Engineer: The surface this antibody Fv covers on a bacterial DsrE family protein takes in several loops, parts of strands and an acidic helix.

The target is: MKKVAVVVRDPGRQYEALRSALGCLLEDHQVSYVVLHEEIKPDEAFSDNLGFLEEMEGRRYSNNPANAEKYDFTLLGLPEIGELLREQEIIIPF

The starting design is: VH: QVQLQETGGGLVQPGASMKLSCKASGFDITKYVMYWVRQRPGQGLEWVAWILNEGSLTDYNDKVKGRATITRDTSSNTAYLQMSSLTSEDTAVYYCARLNPQDDYWGQGTTVTVSS VL: DIVLTQTPLTLPVSPGQRATISCRASQSLLFGTYNELQWYQQKPGQPPKLLVYWASNLESGVPARFSGSGSGTDFTLTIHPVEPEDFATYFCQQSLQNPLTFGGGTKLEIK

Predicted starting complex, target first:
Amino acid sequence: MKKVAVVVRDPGRQYEALRSALGCLLEDHQVSYVVLHEEIKPDEAFSDNLGFLEEMEGRRYSNNPANAEKYDFTLLGLPEIGELLREQEIIIPF
Amino acid sequence: QVQLQETGGGLVQPGASMKLSCKASGFDITKYVMYWVRQRPGQGLEWVAWILNEGSLTDYNDKVKGRATITRDTSSNTAYLQMSSLTSEDTAVYYCARLNPQDDYWGQGTTVTVSS
Amino acid sequence: DIVLTQTPLTLPVSPGQRATISCRASQSLLFGTYNELQWYQQKPGQPPKLLVYWASNLESGVPARFSGSGSGTDFTLTIHPVEPEDFATYFCQQSLQNPLTFGGGTKLEIK
């Protein structure tokens, strides 16, 4: 078990990053899915996979308030995301 | 409607302790970082502490580290700042805030005066 | 820590004129295409009020006479025309890294 953060800045890779986060949860890691700046645009598959993330006790964070308000992300600014990342053993950027 | 209300300020003697409260309404404090920011008379703004209620992550300004504790009570949707060993340098208006570039909310502030 | 230096400390202007306030950061505030710099207004006895986020985006409900510009380390808040209700203190604030830091403030005064 390791602490893993999957961090996505490229809005075109948000879904790919989510699948990687789920893969890490299946490997029995503690996983934080972090979406920077851009609001997600979830289709049904994206929404289902966010549901799986939550069921497997993955965490979801964003610095975009719309993601917090609309999609139940925890709202962190870049300063707090930086402190979160300092606690992670593995950081997977997208 | 997001609202933040600070209480617990007042006149205290040097060396005493204080506990400030920040009651939040209109949002769940576990989903947001809550800040305490203070402003000394005639001076600018200075962060004091912040707490992420999910995951128990906290941090403190070096000026208060070791004598300050930021906590929360999720059942009352309230954040707290406790400080000990108060000095005149701690005299300020203390604001509770939810800070994010696009989306910030501030309470009205509570004044703490440390006088000998 | 990122230091924010505001100039001038006091800016006397008459209503109807243009006010220009500068904020210089000790390091670049760019993260990708985003400049992590905010502008706040504060009137005596009141909490700060957000005016501009990410250097140039006007917060909802803020009059169009306010504008922010700049990138990297040098940022400007412009008010034109200045209205009587704009006499207040203005702070810049960076959101790039912990800890959050504020500029020392610029007091906009009636000339």

Analyst: Structures and binding effects here are model predictions, and experiments might disagree. HC and LC mark the antibody's heavy and light chains, each numbered sequentially; unmarked residues are the target's. HC covers Asp72 through Leu76 and much of the helix carrying Glu80 and Glu83, while LC reaches Arg9, His37, Leu78 and Pro79.

Engineer: What does HC Tyr32His + LC Tyr34Phe do?

Analyst: Predicted affinity falls sharply. HC His32 still rests on Leu75. LC Phe34 stays against His37 but lacks the hydroxyl that hydrogen-bonded to Glu38, and HC Leu57 and LC Asn98 lose their packing on Glu83. Either mutation could be responsible.

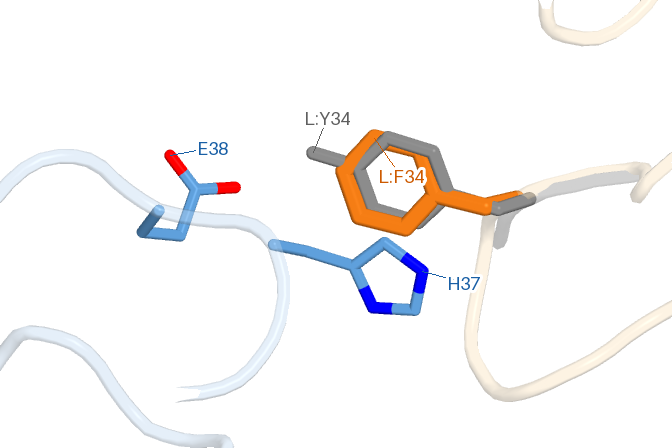
LC Tyr34Phe beside His37 and Glu38, with the old side chain gray, the new one orange and target residues blue. These views use one predicted model apiece and draw its polar contacts as dashes; only those that persist from model to model count as bonds in the text.

Engineer: How about LC Gly32Glu + LC Asn98Glu?

Analyst: Predicted binding is reduced. LC Glu32 forms a salt bridge with Arg9, which glycine only grazed. LC Glu98 pairs with Arg86, but gives up asparagine's packing and its hydrogen bond to Glu83, putting like charges together. That repulsion, along with lost LC contacts to His37, may outweigh the gains.

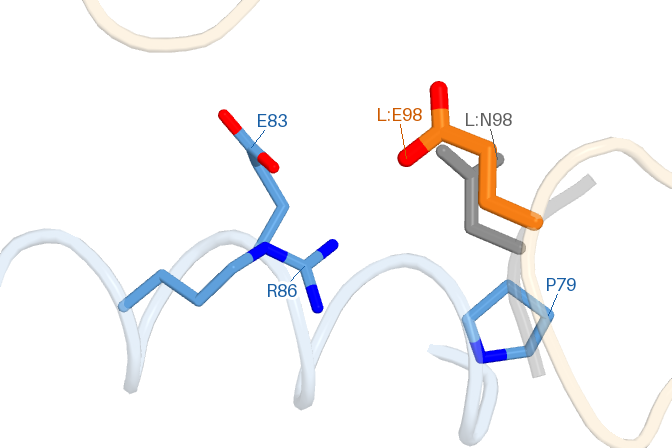
LC Asn98Glu with Pro79, Glu83 and Arg86.

Engineer: And HC Tyr32Asn + LC Phe31Met?

Analyst: The calculation strongly disfavors it. HC Asn32 hardly reaches Leu75. The LC Phe31 ring in CDR-L1 lay against Arg9, Leu36, His37 and Leu78, whereas methionine keeps only His37 and Leu78. Both mutations plausibly cost nonpolar packing.

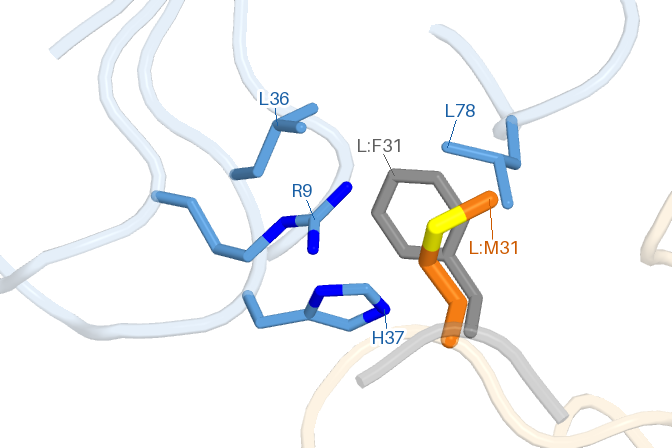
LC Phe31Met among Arg9, Leu36, His37 and Leu78.

Engineer: What happens with LC Tyr34His + LC Glu36Lys?

Analyst: Predicted affinity is much lower, and no reliable bound arrangement emerges. In the parent, LC Tyr34 hydrogen-bonds to Glu38, while LC Glu36 hydrogen-bonds to His37 and touches Leu78. Reversing the charge beside His37 may be unfavorable.

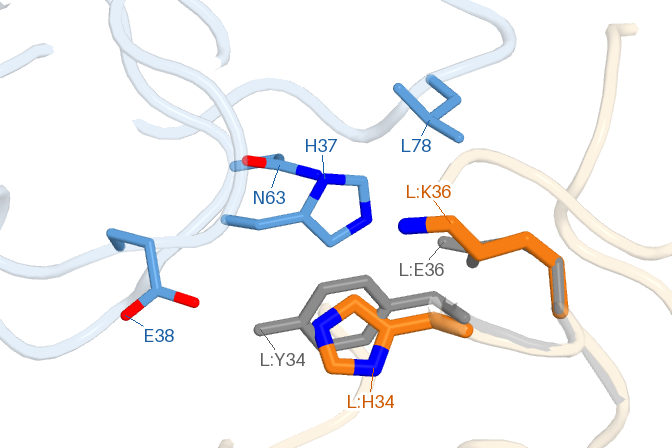
LC Tyr34His + LC Glu36Lys laid onto the parent's pose, with His37, Glu38, Asn63 and Leu78.

Engineer: What about HC Asp103Ser + LC Glu36His?

Analyst: Predicted binding is greatly reduced, and the placement is too uncertain to describe new contacts. HC Asp103 in CDR-H3 sat on Pro65 near the like-charged Glu69. Any relief from removing that charge appears insufficient when LC Glu36 is also replaced.

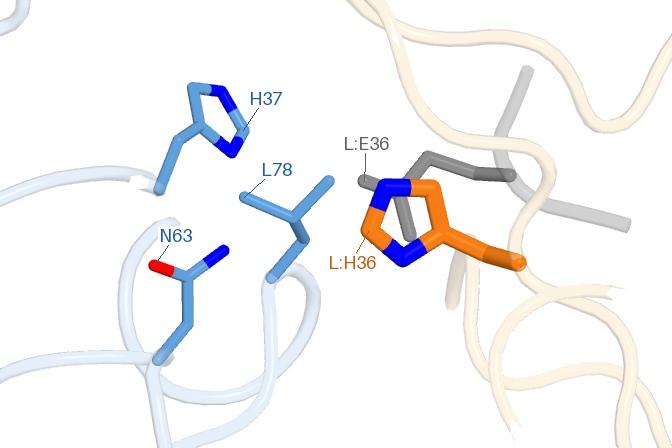
LC Glu36His near His37, Asn63 and Leu78.

Engineer: How does HC Val33Asp + HC Asp103Trp fare?

Analyst: Predicted affinity drops steeply, with no trustworthy pose. HC Val33 nestled against Leu76 and Glu80, so aspartate would bring a negative charge beside a leucine and another acid. Tryptophan might also crowd Pro65.

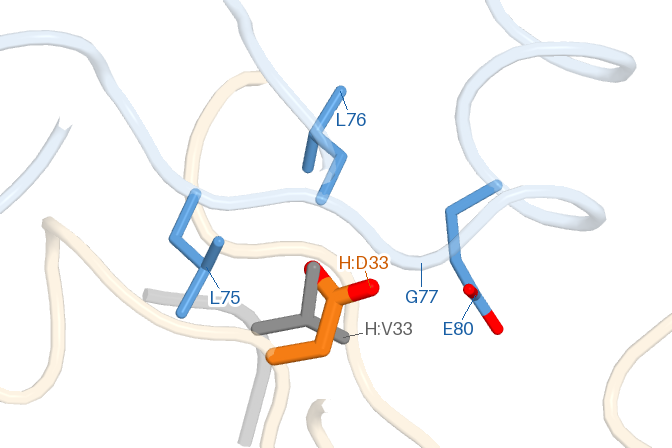
HC Val33Asp with Leu75, Leu76, Gly77 and Glu80.

Engineer: What comes of HC Tyr32Met + LC Tyr34Thr?

Analyst: Predicted affinity rises, and this design becomes the parent. Flexible, nonpolar HC Met32 keeps the Leu75 contact, while HC Asp103 gains packing on Leu75 and no longer sits near Glu69, which may help. LC Thr34 only brushes Arg9 and His37. The Glu38 hydrogen bond is gone, as are the His37 contacts of LC Glu36 and LC Trp54, so these appear dispensable. Neither mutation can take sole credit.

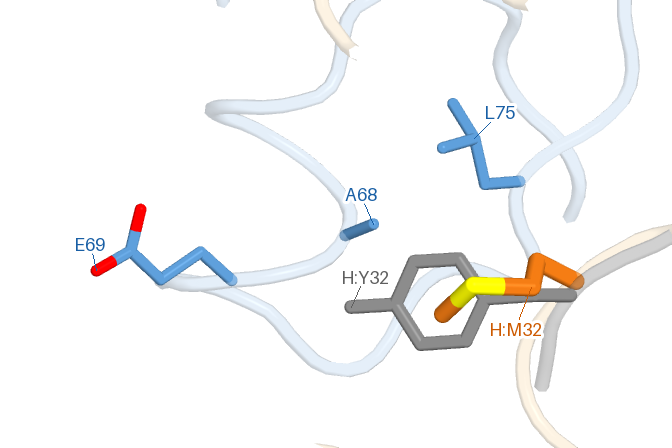
HC Tyr32Met with Ala68, Glu69 and Leu75.

Engineer: From there, what does HC Glu54Lys + LC Phe31Leu do?

Analyst: It is heavily disfavored by the calculation, and the binder finds no dependable placement. HC Glu54 lay lightly against Arg59 and Tyr61, where lysine could meet repulsion from the arginine. Leucine also removes the broad LC ring between Arg9 and Leu78.

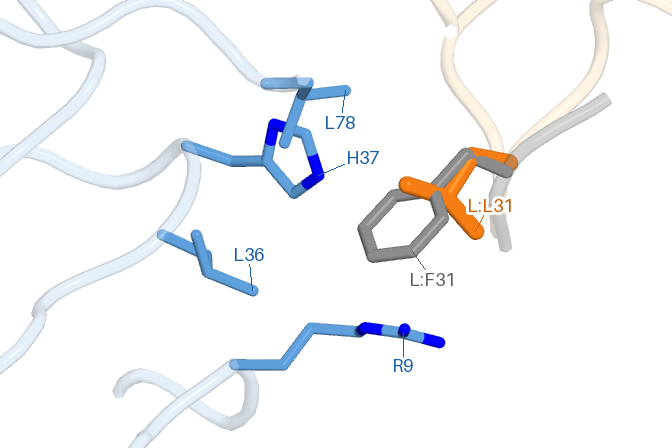
LC Phe31Leu with Arg9, Leu36, His37 and Leu78.

Engineer: And HC Val33Ser + LC Thr34Ile?

Analyst: Predicted affinity decreases markedly. HC Ser33 hydrogen-bonds to Glu80, but loses valine's packing on Leu76 and Glu80 and its backbone bond to Leu75. LC Ile34 settles against His37, while LC Asn98 loses packing on the helix. The new contacts seem a poor exchange.

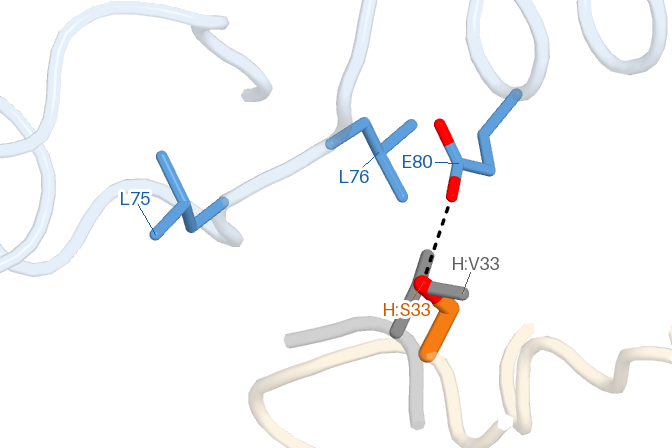
HC Val33Ser beside Leu75, Leu76 and Glu80.

Engineer: What about HC Tyr35His + HC Gln102Ser?

Analyst: Predicted binding is substantially reduced. HC His35 keeps the hydrogen bond to Glu80 without tyrosine's packing, and HC Ser102 still touches Pro65. HC Lys31 also loses its bonds to the Asp72 and Leu75 backbones, suggesting the disturbance spreads along CDR-H1.

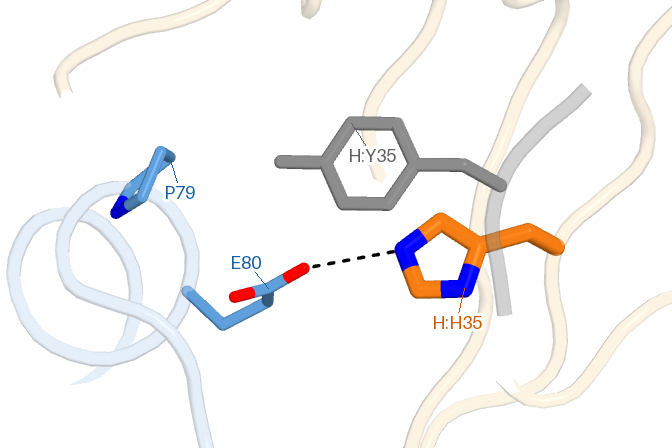
HC Tyr35His with Pro79 and Glu80.

Engineer: How does LC Phe31Leu + LC Thr34Met turn out?

Analyst: Predicted affinity is far lower. LC Leu31 retains only Leu78, losing Leu36, His37 and Arg9, including a backbone hydrogen bond. LC Met34 trades threonine's light touch for no stable contact. Hydrophobicity alone seems unable to replace the ring.

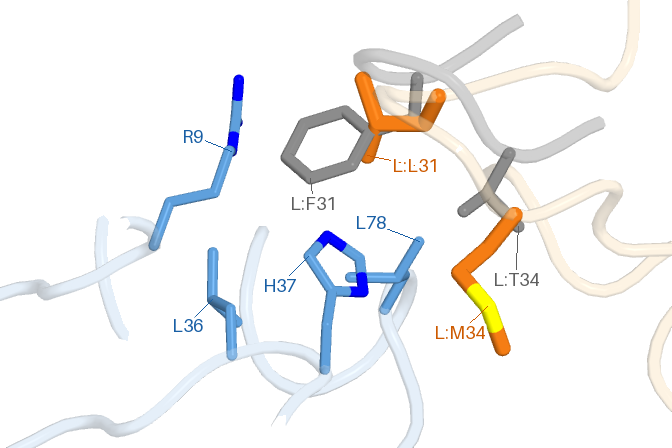
LC Phe31Leu + LC Thr34Met with Arg9, Leu36, His37 and Leu78.

Engineer: What follows from LC Glu36Gln + LC Asn98Gly?

Analyst: A large fall in predicted affinity. LC Gln36 touches Leu78 as glutamate did. LC Gly98 scarcely meets Pro79 and has no side chain to bond with Glu83. That is the clearest loss, although the removed charge could matter too.

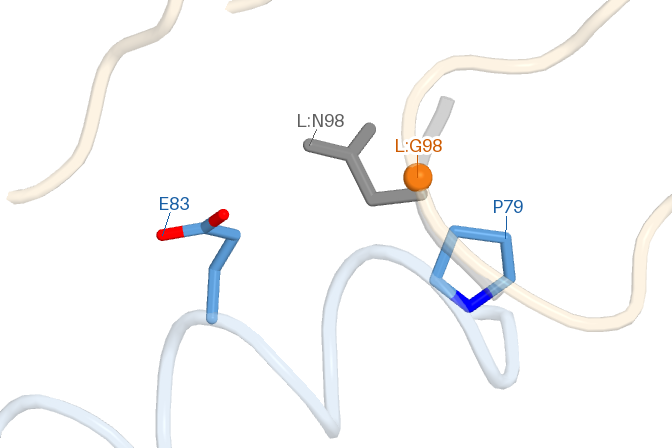
LC Asn98Gly near Pro79 and Glu83.

Engineer: And HC Lys31Ser + HC Val33Tyr?

Analyst: The calculation disfavors this by a wide margin and gives no credible pose. Serine cannot reproduce the salt bridge from HC Lys31 to Asp72, and tyrosine may be too bulky for valine's place against Leu76 and Glu80.

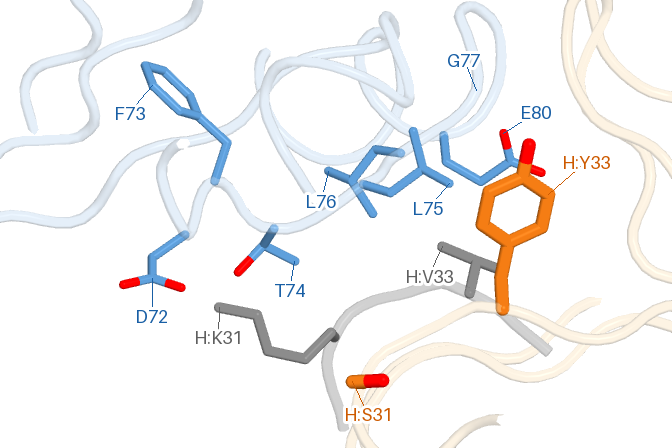
HC Lys31Ser + HC Val33Tyr along Asp72 through Gly77, with Glu80.

Engineer: What does HC Lys31Arg + LC Phe31Ile do?

Analyst: Predicted affinity decreases greatly. HC Arg31 keeps lysine's hydrogen bonds and packing, but loses the Asp72 salt bridge despite its positive charge. LC Ile31 merely skims Arg9 and Leu78, leaving Leu36 and His37. Shape probably matters at both positions.

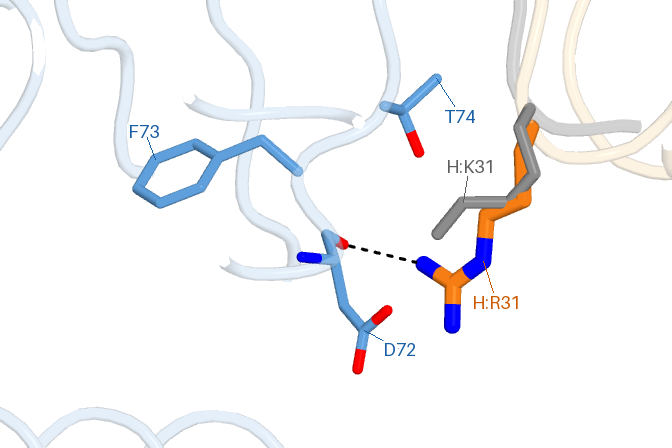
HC Lys31Arg with Asp72, Phe73 and Thr74.

Engineer: How about HC Ser56Asp + LC Gly32Asp?

Analyst: Predicted binding is improved, and both mutations are kept. Where glycine barely reached Arg9, LC Asp32 forms a salt bridge with it and hydrogen-bonds to His37. HC Leu57 gains contact with Glu87. HC position 56 makes no lasting contact before or after, so LC Asp32 is the likelier contributor, though it is never tested alone.

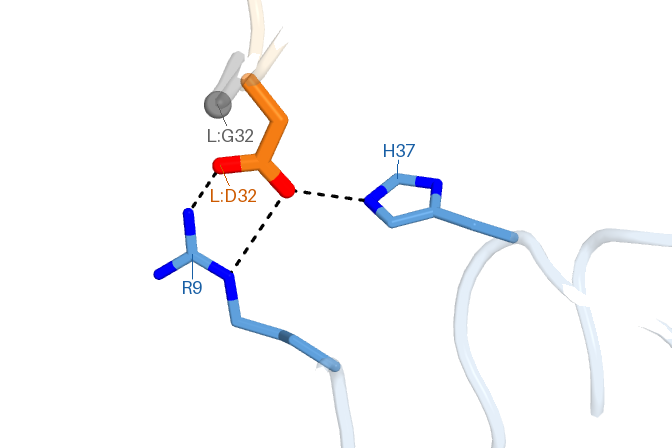
LC Gly32Asp with Arg9 and His37.

Engineer: Which design is best overall?

Analyst: This one, carrying HC Tyr32Met + HC Ser56Asp + LC Gly32Asp + LC Tyr34Thr. Its predicted affinity is higher than the starting design's, and its interface is modelled with confidence.

Its sequence is: VH: QVQLQETGGGLVQPGASMKLSCKASGFDITKMVMYWVRQRPGQGLEWVAWILNEGDLTDYNDKVKGRATITRDTSSNTAYLQMSSLTSEDTAVYYCARLNPQDDYWGQGTTVTVSS VL: DIVLTQTPLTLPVSPGQRATISCRASQSLLFDTTNELQWYQQKPGQPPKLLVYWASNLESGVPARFSGSGSGTDFTLTIHPVEPEDFATYFCQQSLQNPLTFGGGTKLEIK

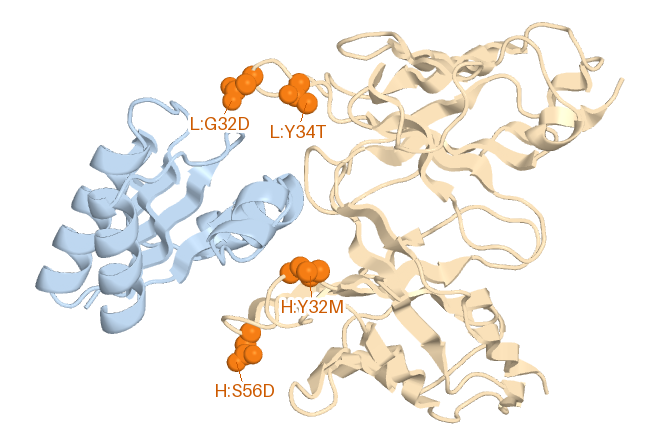
The whole final complex, with the target pale blue, the binder pale orange and side chains that differ from the start as orange spheres.

Engineer: So what does this target want from a binder?

Analyst: With the caution that every mutation comes in a pair, the predictions favor lysine at HC 31 facing Asp72, compact nonpolar valine at HC 33, and tyrosine at HC 35 both packing and hydrogen-bonding with Glu80. On LC, they favor an aromatic ring at 31 across Leu36, His37 and Leu78, a short acid at 32 for Arg9, and a neutral amide at 98 for Glu83. Methionine at HC 32 and threonine at LC 34 are favored together.

They argue against placing acids directly beside Glu80 or Glu83, replacing LC Phe31 with an aliphatic side chain, changing LC Glu36, or giving up close packing for a polar contact.